Biochemist: The target is an HTH MarR-type domain-containing protein, or possibly one domain of it: MDLKPQELLVLLKVSAHPKRKFTFAALAQELAMSAAEVHASVRRATAAGLVNARGRGDWSPIRPALQEFMLHGARYAFPAEIGPVKRGVPTAHGAEPLASVLRNEGDTPVWAHPQGSARGPSVSPIYRTAPQAALVDPQLHRLLALLDALRIGRARERELAAQLLSDALRPLDAAA

The starting binder is an antibody Fv, with each chain numbered sequentially: VH: EVQLVESGGGLVQPGGSLRLSCAASGFANGLLLMHWVRQAPGKGLEWVASIFPLTNVPSYADSVKGRFTISADTSKNTAYLQMNSLRAEDTAVYYCARESGFLIYYWGQGTLVTVSS VL: DIQMTQSPSSLSASVGDRVTITCRASQSIFNQLAWYQQKPGKAPKLLIYSASDLASGVPSRFSGSRSGTDFTLTISSLQPEDFATYYCQQYDGITATFGQGTKVEIK

This is the structural model for those sequences.
Amino acid sequence: MDLKPQELLVLLKVSAHPKRKFTFAALAQELAMSAAEVHASVRRATAAGLVNARGRGDWSPIRPALQEFMLHGARYAFPAEIGPVKRGVPTAHGAEPLASVLRNEGDTPVWAHPQGSARGPSVSPIYRTAPQAALVDPQLHRLLALLDALRIGRARERELAAQLLSDALRPLDAAA
Amino acid sequence: EVQLVESGGGLVQPGGSLRLSCAASGFANGLLLMHWVRQAPGKGLEWVASIFPLTNVPSYADSVKGRFTISADTSKNTAYLQMNSLRAEDTAVYYCARESGFLIYYWGQGTLVTVSS
Amino acid sequence: DIQMTQSPSSLSASVGDRVTITCRASQSIFNQLAWYQQKPGKAPKLLIYSASDLASGVPSRFSGSRSGTDFTLTISSLQPEDFATYYCQQYDGITATFGQGTKVEIK
């Protein structure tokens, strides 16, 4: 089984909401994916070592493995395409959390989307439904933006994204 | 384990200055986003300032802009709040806080600043 | 700037009562709202984040909910240790805005 980019959308959705127990139906609805696609994504992620499946529908991302893949693998496995200026949803260094912690000196990268709030260089999302899923879920949006900063960012933006992502994937009470 | 310890509070006259320190210890990945939040006696919580030490980008509440300066020294794992032109309404307990998971999660014990003649 | 309007400013209740505290945001913040508990002389403690998710170690009698820009903290059966002041806080961006607080007192 080969890892596909929609697995990252599914795993980041679950990681954004660590206290929720997701059914495949809920994930499908909220990510605008079919339940079959969500199920297949979890199966491929399990085979890749990114998910711990304990049986009876009990599964979770393996956070150290997911973090390692996002930091060191995802930009090579799933490179982003950068296109012309369009209206869209901010991502990468143009979105939170990076937008608030950087001195704004550049363009705002976007996923092209008619309901987007910004204009800037278009970036291919990790999966075709990611912009819509992010528009209604700011916690997911932040994680997807950090992923894109790792995929398209300069060294400074990648370093900041790595630190913020490591913190965001860690359980709140495990900061030590 | 993890700890934030504020210091530098005290009594100061109006127009005076005071420097608060927040020493962080036990955090595996340093300071990240740091905040100062204050609470006047008998009143609610008021955000004062934030800094991201890696970029040295600060933000301030309107009530303190131009008078307060937040800074950090990552080599000492310490954040600072320089308070100038102090006013009676700045009297408060000042808490240092650190984000985790984009939330203000870790809080210090607070240090009291009293501004009176 | 996002304004947080918290109500009531205080309430009196007995052990075992159901207590409800509300916050309203001046604009959409989705579910980016936290609730904090503060006891006298102590720093605030996170109770709830993402509008409805309990922080680690928080008893299940605490719950949070959202309807649009209206947010609710509920204590289903008040315990002696729950007499405290409660604050909501929005975190849509880097600046934090707190509600003015609700003091829960013993009746």
């Amino acid at each position: 089984m080969d890892l596909k980019p929609q697995e990252l959308l599914v795993l980041l959705k679950v990681s954004a909401h660590p206290k929720r127990k997701f059914t495949f139906a809920a994930l499908a609805q909220e990510l605008a994916m079919s339940a079959a696609e969500v199920h297949a994504s979890v199966r491929r992620a399990t085979a890749a070592g990114l998910v711990n499946a304990r049986g009876r529908g009990d599964w979770s991302p393996i956070r150290p493995a997911l973090q390692e893949f996002m930091l060191h693998g995802a930009r090579y496995a799933f490179p982003a395409e950068i296109g012309p200026v369009k209206r869209g949803v901010p991502t990468a260094h143009g979105a939170e959390p990076l937008a608030s912690v950087l001195r704004n000196e550049g363009d705002t990268p976007v996923w092209a989307h008619p309901q987007g709030s910004a204009r800037g260089p278009s970036v291919s999302p990790i999966y075709r439904t990611a912009p819509q899923a992010a528009l209604v879920d700011p916690q997911l949006h932040r994680l997807l933006a950090l992923l894109d900063a790792l995929r398209i960012g300069r060294a400074r933006e990648r370093e900041l994204a790595a630190q913020l992502l490591s913190d965001a994937l860690r359980p709140l009470d495990a900061a030590a | 384990e993890v700890q934030l310890v504020e210091s530098g509070g005290g009594l100061v006259q109006p127009g005076g200055s005071l420097r608060l320190s927040c020493a962080a210890s036990g955090f595996a990945n340093g300071l990240l986003l740091m905040h100062w939040v204050r609470q006047a006696p008998g009143k609610g919580l008021e955000w004062v300032a934030s800094i991201f030490p890696l970029t040295n980008v600060p933000s301030y509440a309107d009530s303190v802009k131009g008078r307060f300066t937040i800074s950090a020294d990552t080599s000492k794992n310490t954040a600072y709040l320089q308070m100038n032109s102090l006013r009676a309404e700045d009297t408060a307990v000042y808490y240092c806080a650190r984000e985790s998971g984009f939330l203000i999660y870790y809080w210090g014990q607070g240090t009291l600043v009293t501004v009176s003649s | 700037d996002i304004q947080m309007t918290q109500s009531p400013s205080s309430l009196s209740a007995s052990v075992g009562d159901r207590v409800t505290i509300t916050c309203r945001a001046s604009q959409s913040i989705f579910n980016q709202l936290a609730w904090y508990q503060q006891k006298p002389g102590k720093a605030p403690k996170l109770l709830i984040y993402s509008a409805s998710d309990l922080a680690s170690g928080v008893p299940s009698r605490f719950s949070g909910s959202r309807s649009g820009t209206d947010f609710t903290l509920t204590i289903s059966s008040l315990q002696p240790e729950d007499f405290a002041t409660y604050y909501c806080q929005q975190y849509d961006g880097i600046t934090a805005t707190f509600g003015q607080g609700t003091k829960v007192e013993i009746k």

Where does it sit?

Structural biologist: Across the target's helical stretches around P97–V101, L135–L146 and L160–A168, plus loops near K19, R103 and the C-terminus. The heavy chain covers mostly hydrophobic surface, while the light chain meets target P138 and R142. Every structure and binding outcome here comes from computer prediction, not measurement.

Biochemist: Is there any binding penalty from heavy E99D?

Structural biologist: Yes, a large predicted penalty, so the starting design remains the current lead. Heavy E99, in CDR-H3, only grazes target D167. The shorter aspartate puts its negative charge close to that acidic residue, so repulsion is a likely cause. Heavy N56 also loses its backbone hydrogen bond to target R103.

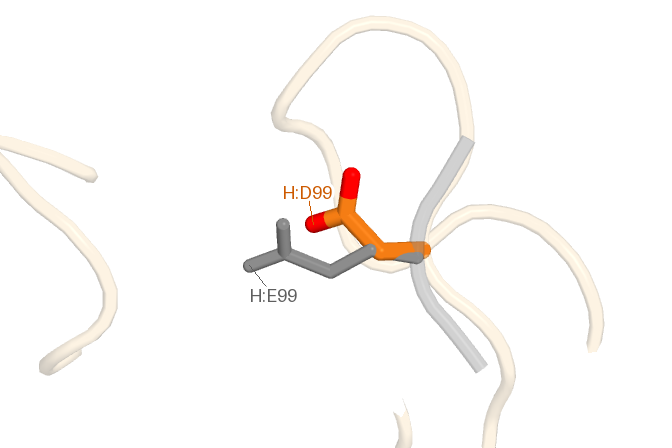
Heavy E99D, with no target residue near enough to draw; close-ups show the old side chain in gray, the new in orange and target residues in blue. Here and below, any dashes link polar atoms that lie close in one sampled model; only those that persist from model to model count as bonds in the text.

Biochemist: Is heavy F27I an improvement over the current lead?

Structural biologist: No, it's modelled as a big step backward. Neither residue at this CDR-H1 position makes a steady target contact. Contacts shift elsewhere, with heavy L54 moving from target Q163 to E159 and heavy T55 no longer resting against target V101. The phenylalanine may support the loop's shape, but that is an inference.

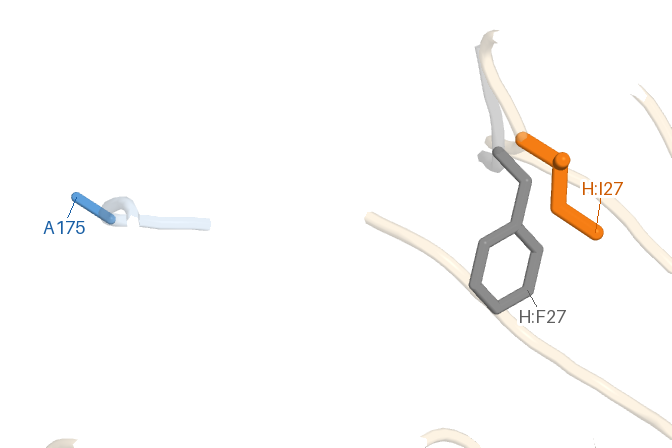
Heavy F27I, with target A175.

Biochemist: Does the heavy N56R variant bind less well?

Structural biologist: Yes, much less well in the prediction. The backbone of heavy N56, in CDR-H2, hydrogen-bonds to target R103. With arginine that bond is gone and no stable contact replaces it, while neighboring heavy V57 lets go of target L102. A long, positive side chain may be a poor neighbor for a target arginine.

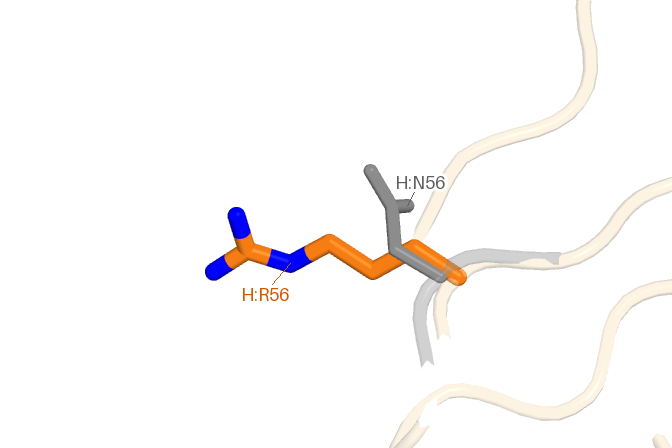
Heavy N56R, with no target residue near enough to draw.

Biochemist: Does light D53E make the binder less effective?

Structural biologist: Yes, it's predicted to be less effective. Light D53, in CDR-L2, lies against target K19, whereas glutamate only brushes target K19 and R20. The charge still suits that basic loop, so the extra length probably spoils the fit. Some CDR-H2 contacts are lost too.

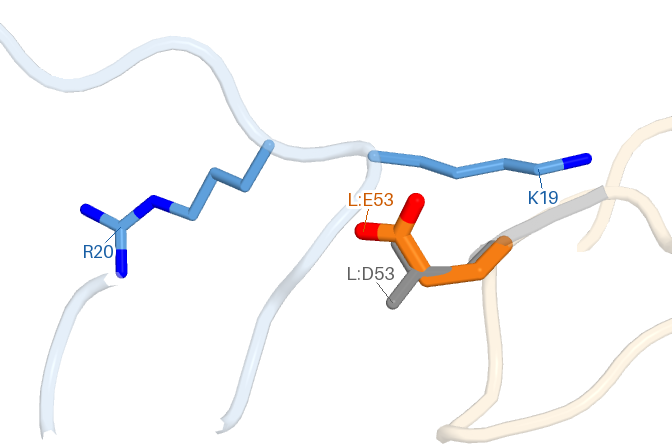
Light D53E, with target K19 and R20.

Biochemist: Suppose light F30D is introduced. What happens to binding?

Structural biologist: It's expected to weaken sharply. Light F30, in CDR-L1, rests on target V136 and P138. With aspartate, the model can't place the antibody reliably, so there are no new contacts to read. The change both removes a ring and puts a charge by a nonpolar patch, and this round alone can't separate those effects.

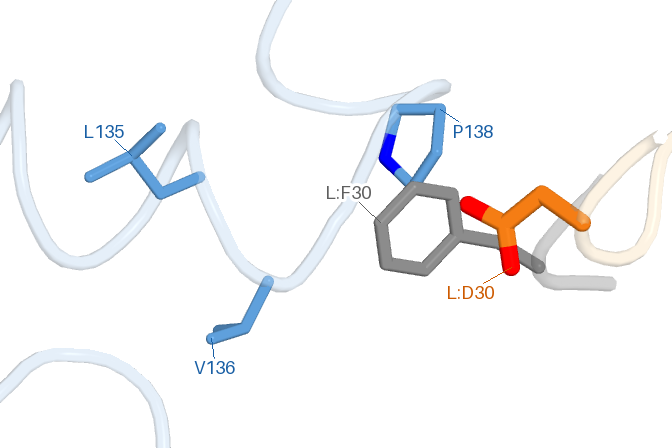
Light F30D, with target L135, V136 and P138.

Biochemist: Does heavy L32D carry a penalty?

Structural biologist: Yes, a severe one by prediction. Heavy L32, in CDR-H1, sits against target D167. The variant yields no trustworthy binding geometry, but it would plausibly force two carboxylates together where an uncharged side chain fits.

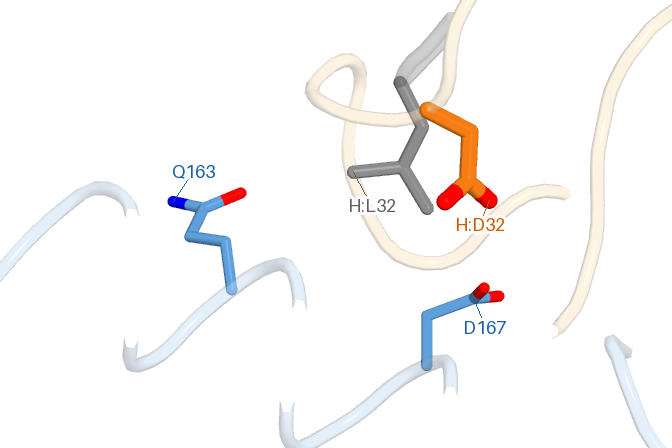
Heavy L32D laid onto the earlier design's pose, with target Q163 and D167.

Biochemist: Does heavy L33W improve on the current lead?

Structural biologist: No, the computed result is a major setback. Heavy L33 hardly reaches target V101. Tryptophan touches target P97, V101 and L164, while heavy V57 loses its contact with target L102. Those added hydrophobic contacts look favorable and don't explain the result. The bulky ring may crowd neighboring loops.

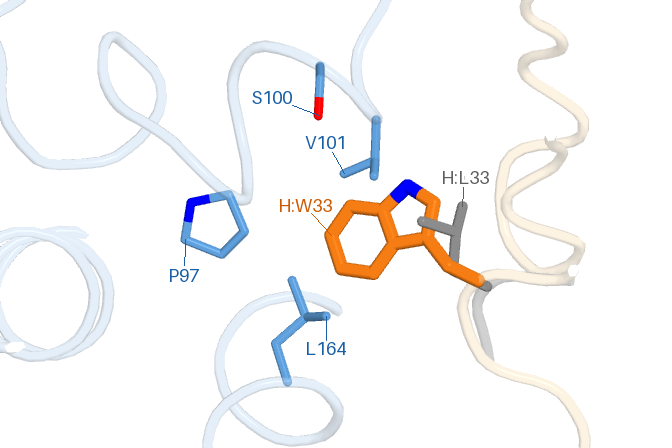
Heavy L33W, with target P97, S100, V101 and L164.

Biochemist: Does the heavy P53T variant bind less well than the current lead?

Structural biologist: No, it's predicted to bind better, and it becomes the current lead. Neither proline nor threonine at this CDR-H2 position holds a target contact. The gains are in CDR-H1: heavy A28 meets target R170, and heavy N29 hydrogen-bonds to target S166 and lies against D167. CDR-H2 gives up some contacts with target V101, L102 and R103. Removing proline's backbone constraint may let the loops settle differently.

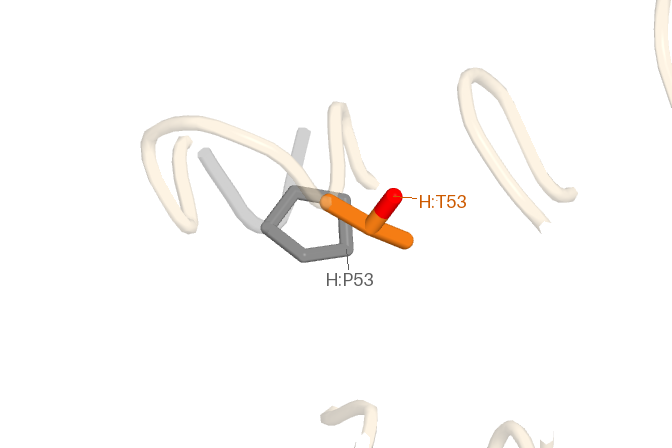
Heavy P53T, with no target residue near enough to draw.

Biochemist: With heavy T53 carried forward, does heavy Y105E make the binder less effective?

Structural biologist: Yes, far less effective in the model. Heavy Y105, in CDR-H3, leans on target L172 and hydrogen-bonds to the backbone of target D173. Glutamate trades both for a salt bridge with target R170, and heavy A28 and N29 lose their contacts with that arginine. The new charge pair apparently can't repay what it displaces.

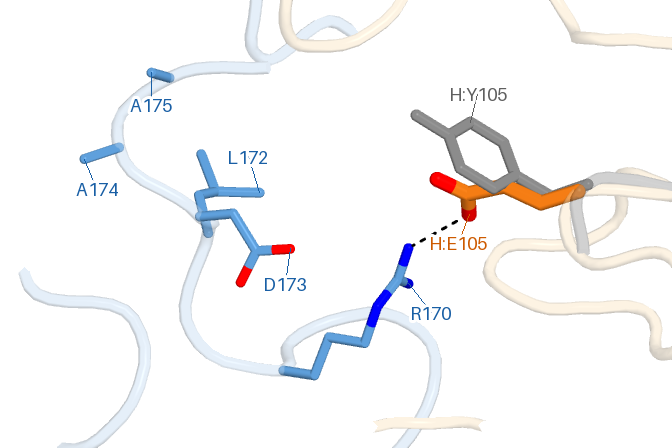
Heavy Y105E, with target R170, L172, D173, A174 and A175.

Biochemist: What would heavy F52I do to binding?

Structural biologist: The prediction is a steep decline. Heavy F52, in CDR-H2, spans target V101, L160 and L164. With isoleucine, no dependable arrangement of the complex emerges. It is still hydrophobic, so the patch probably needs the ring's reach and flat shape.

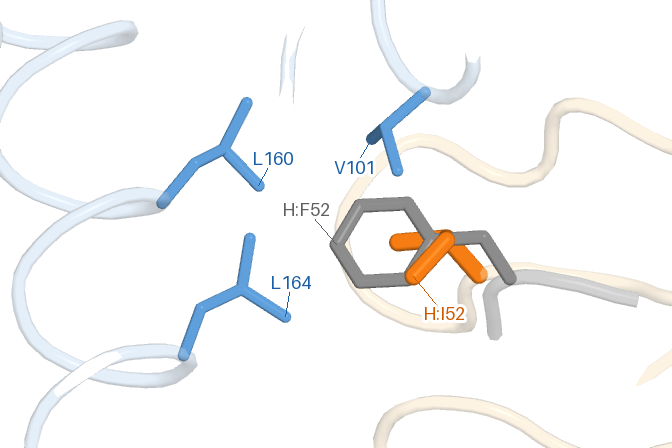
Heavy F52I, with target V101, L160 and L164.

Biochemist: Is there a cost to heavy L54F?

Structural biologist: Yes, a large computed cost. Heavy L54, in the same loop, fits against target L160 and Q163. With phenylalanine the antibody's placement becomes uncertain. My inference is that a larger, rigid ring doesn't fit against the helix here.

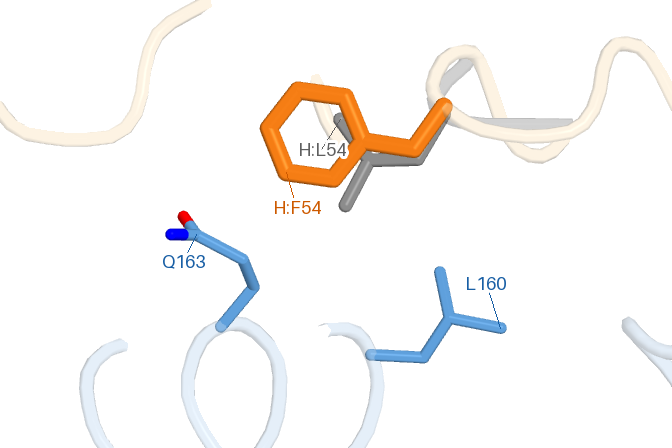
Heavy L54F, with target L160 and Q163.

Biochemist: Is light S56H an improvement?

Structural biologist: No, it's predicted to be on par, and the current lead keeps its serine. Light S56, in CDR-L2, touches target A174, while histidine touches target D173. Swapping one contact on the target's tail for another seems to matter little.

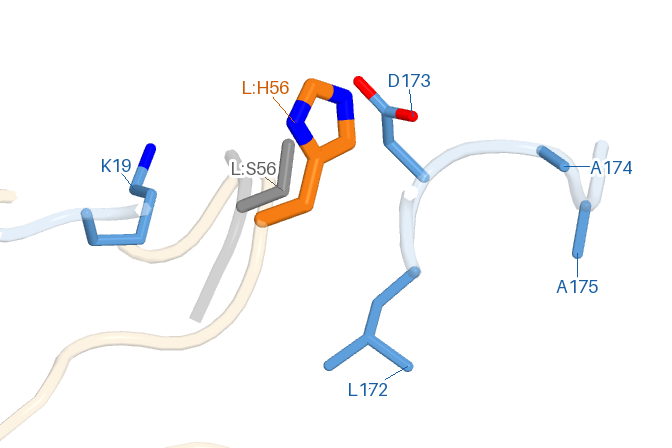
Light S56H, with target K19, L172, D173, A174 and A175.

Biochemist: Does heavy L32R bind less well than the current lead?

Structural biologist: Yes, the model has it binding far less well. In the current lead, heavy L32 contacts both target L164 and D167. Arginine might seem a natural partner for the aspartate, yet the variant finds no convincing position on the target. Both charges fare badly here, which suggests a snug site suited to a nonpolar side chain.

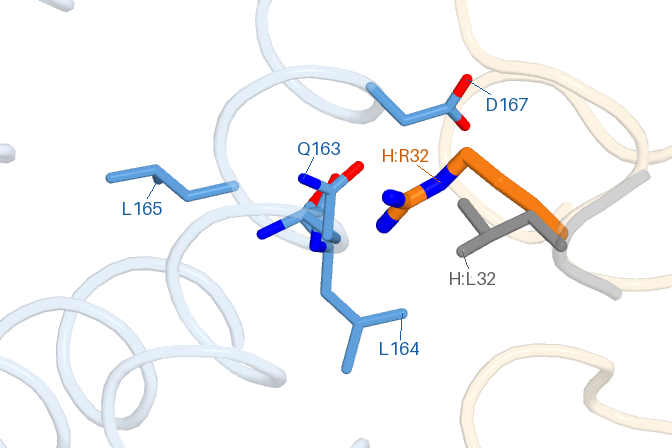
Heavy L32R laid onto the earlier design's pose, with target Q163, L164, L165 and D167.

Biochemist: Does heavy A28T make the binder less effective?

Structural biologist: No, it's expected to be about equally effective, and the alanine stays. Both side chains rest against target R170. There appears to be room for threonine's extra methyl and hydroxyl, but no benefit from them.

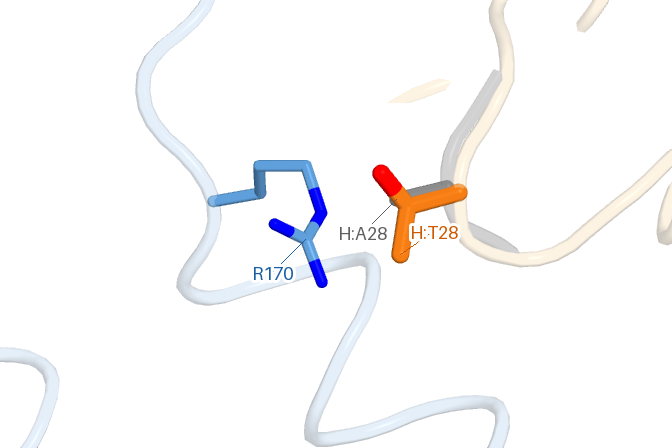
Heavy A28T, with target R170.

Biochemist: Suppose light F30N is introduced. How does binding respond?

Structural biologist: It's predicted to improve, making this variant the current lead. Light F30 now touches only target P138. Asparagine keeps that contact and adds a hydrogen bond to the backbone of target L135, and light D53 gains a contact with target H17. So the ring is dispensable in this background. Asparagine's neutral amide can donate to a backbone carbonyl, which charged aspartate cannot. That may explain their opposite outcomes, although light F30D lacks the heavy P53T change.

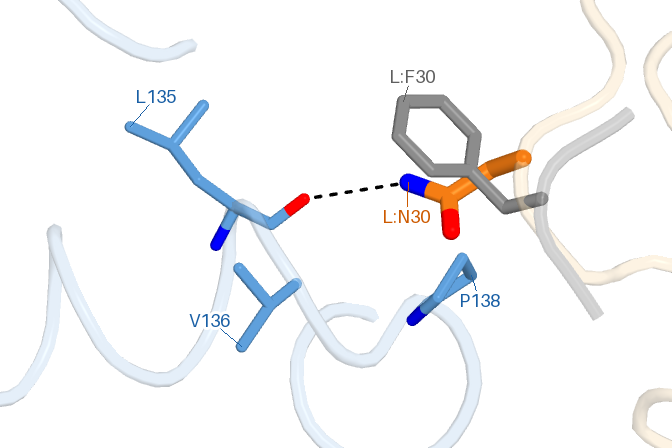
Light F30N, with target L135, V136 and P138.

Biochemist: Which design is best overall?

Structural biologist: The one combining heavy P53T and light F30N. It has a confidently modelled interface and is predicted to bind far better than the start: VH: EVQLVESGGGLVQPGGSLRLSCAASGFANGLLLMHWVRQAPGKGLEWVASIFTLTNVPSYADSVKGRFTISADTSKNTAYLQMNSLRAEDTAVYYCARESGFLIYYWGQGTLVTVSS VL: DIQMTQSPSSLSASVGDRVTITCRASQSINNQLAWYQQKPGKAPKLLIYSASDLASGVPSRFSGSRSGTDFTLTISSLQPEDFATYYCQQYDGITATFGQGTKVEIK

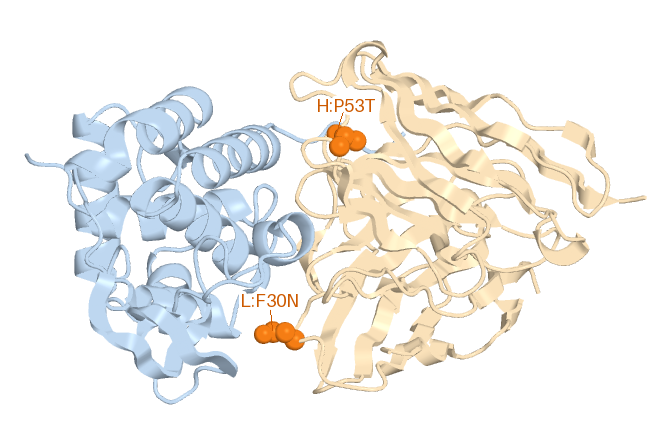
The whole final complex, with the target in pale blue, the binder in pale orange and the side chains that differ from the start as orange spheres.

Biochemist: What does this target want from a binder?

Structural biologist: The predictions favor a closely fitted hydrophobic center: aromatic heavy F52 over target V101, L160 and L164, flanked by leucines at heavy 32 and 54. Heavy F102 contacts target P97, R142, L143, L146 and A168, though no round tests it. Aromatic heavy Y105 holds the tail at target L172 and D173.

Around that center, they favor neutral asparagine at light 30 for the target's L135 backbone, and short, acidic light D53 by the target's H17 loop. The final model also pairs heavy R98 with target D167, heavy N29 with target S166 and R170, and light Q32 with target R142, all untested individually. Away from direct contact, phenylalanine is preferred at heavy 27 and threonine at heavy 53. Heavy 28 and light 56 each tolerate the one alternative tried.

The predictions argue against either charge at heavy 32, aspartate at heavy 99 or light 30, arginine at heavy 56, and bulky rings at heavy 33 or 54. They also disfavor giving up the ring at heavy 52 or 105, even where a salt bridge takes its place.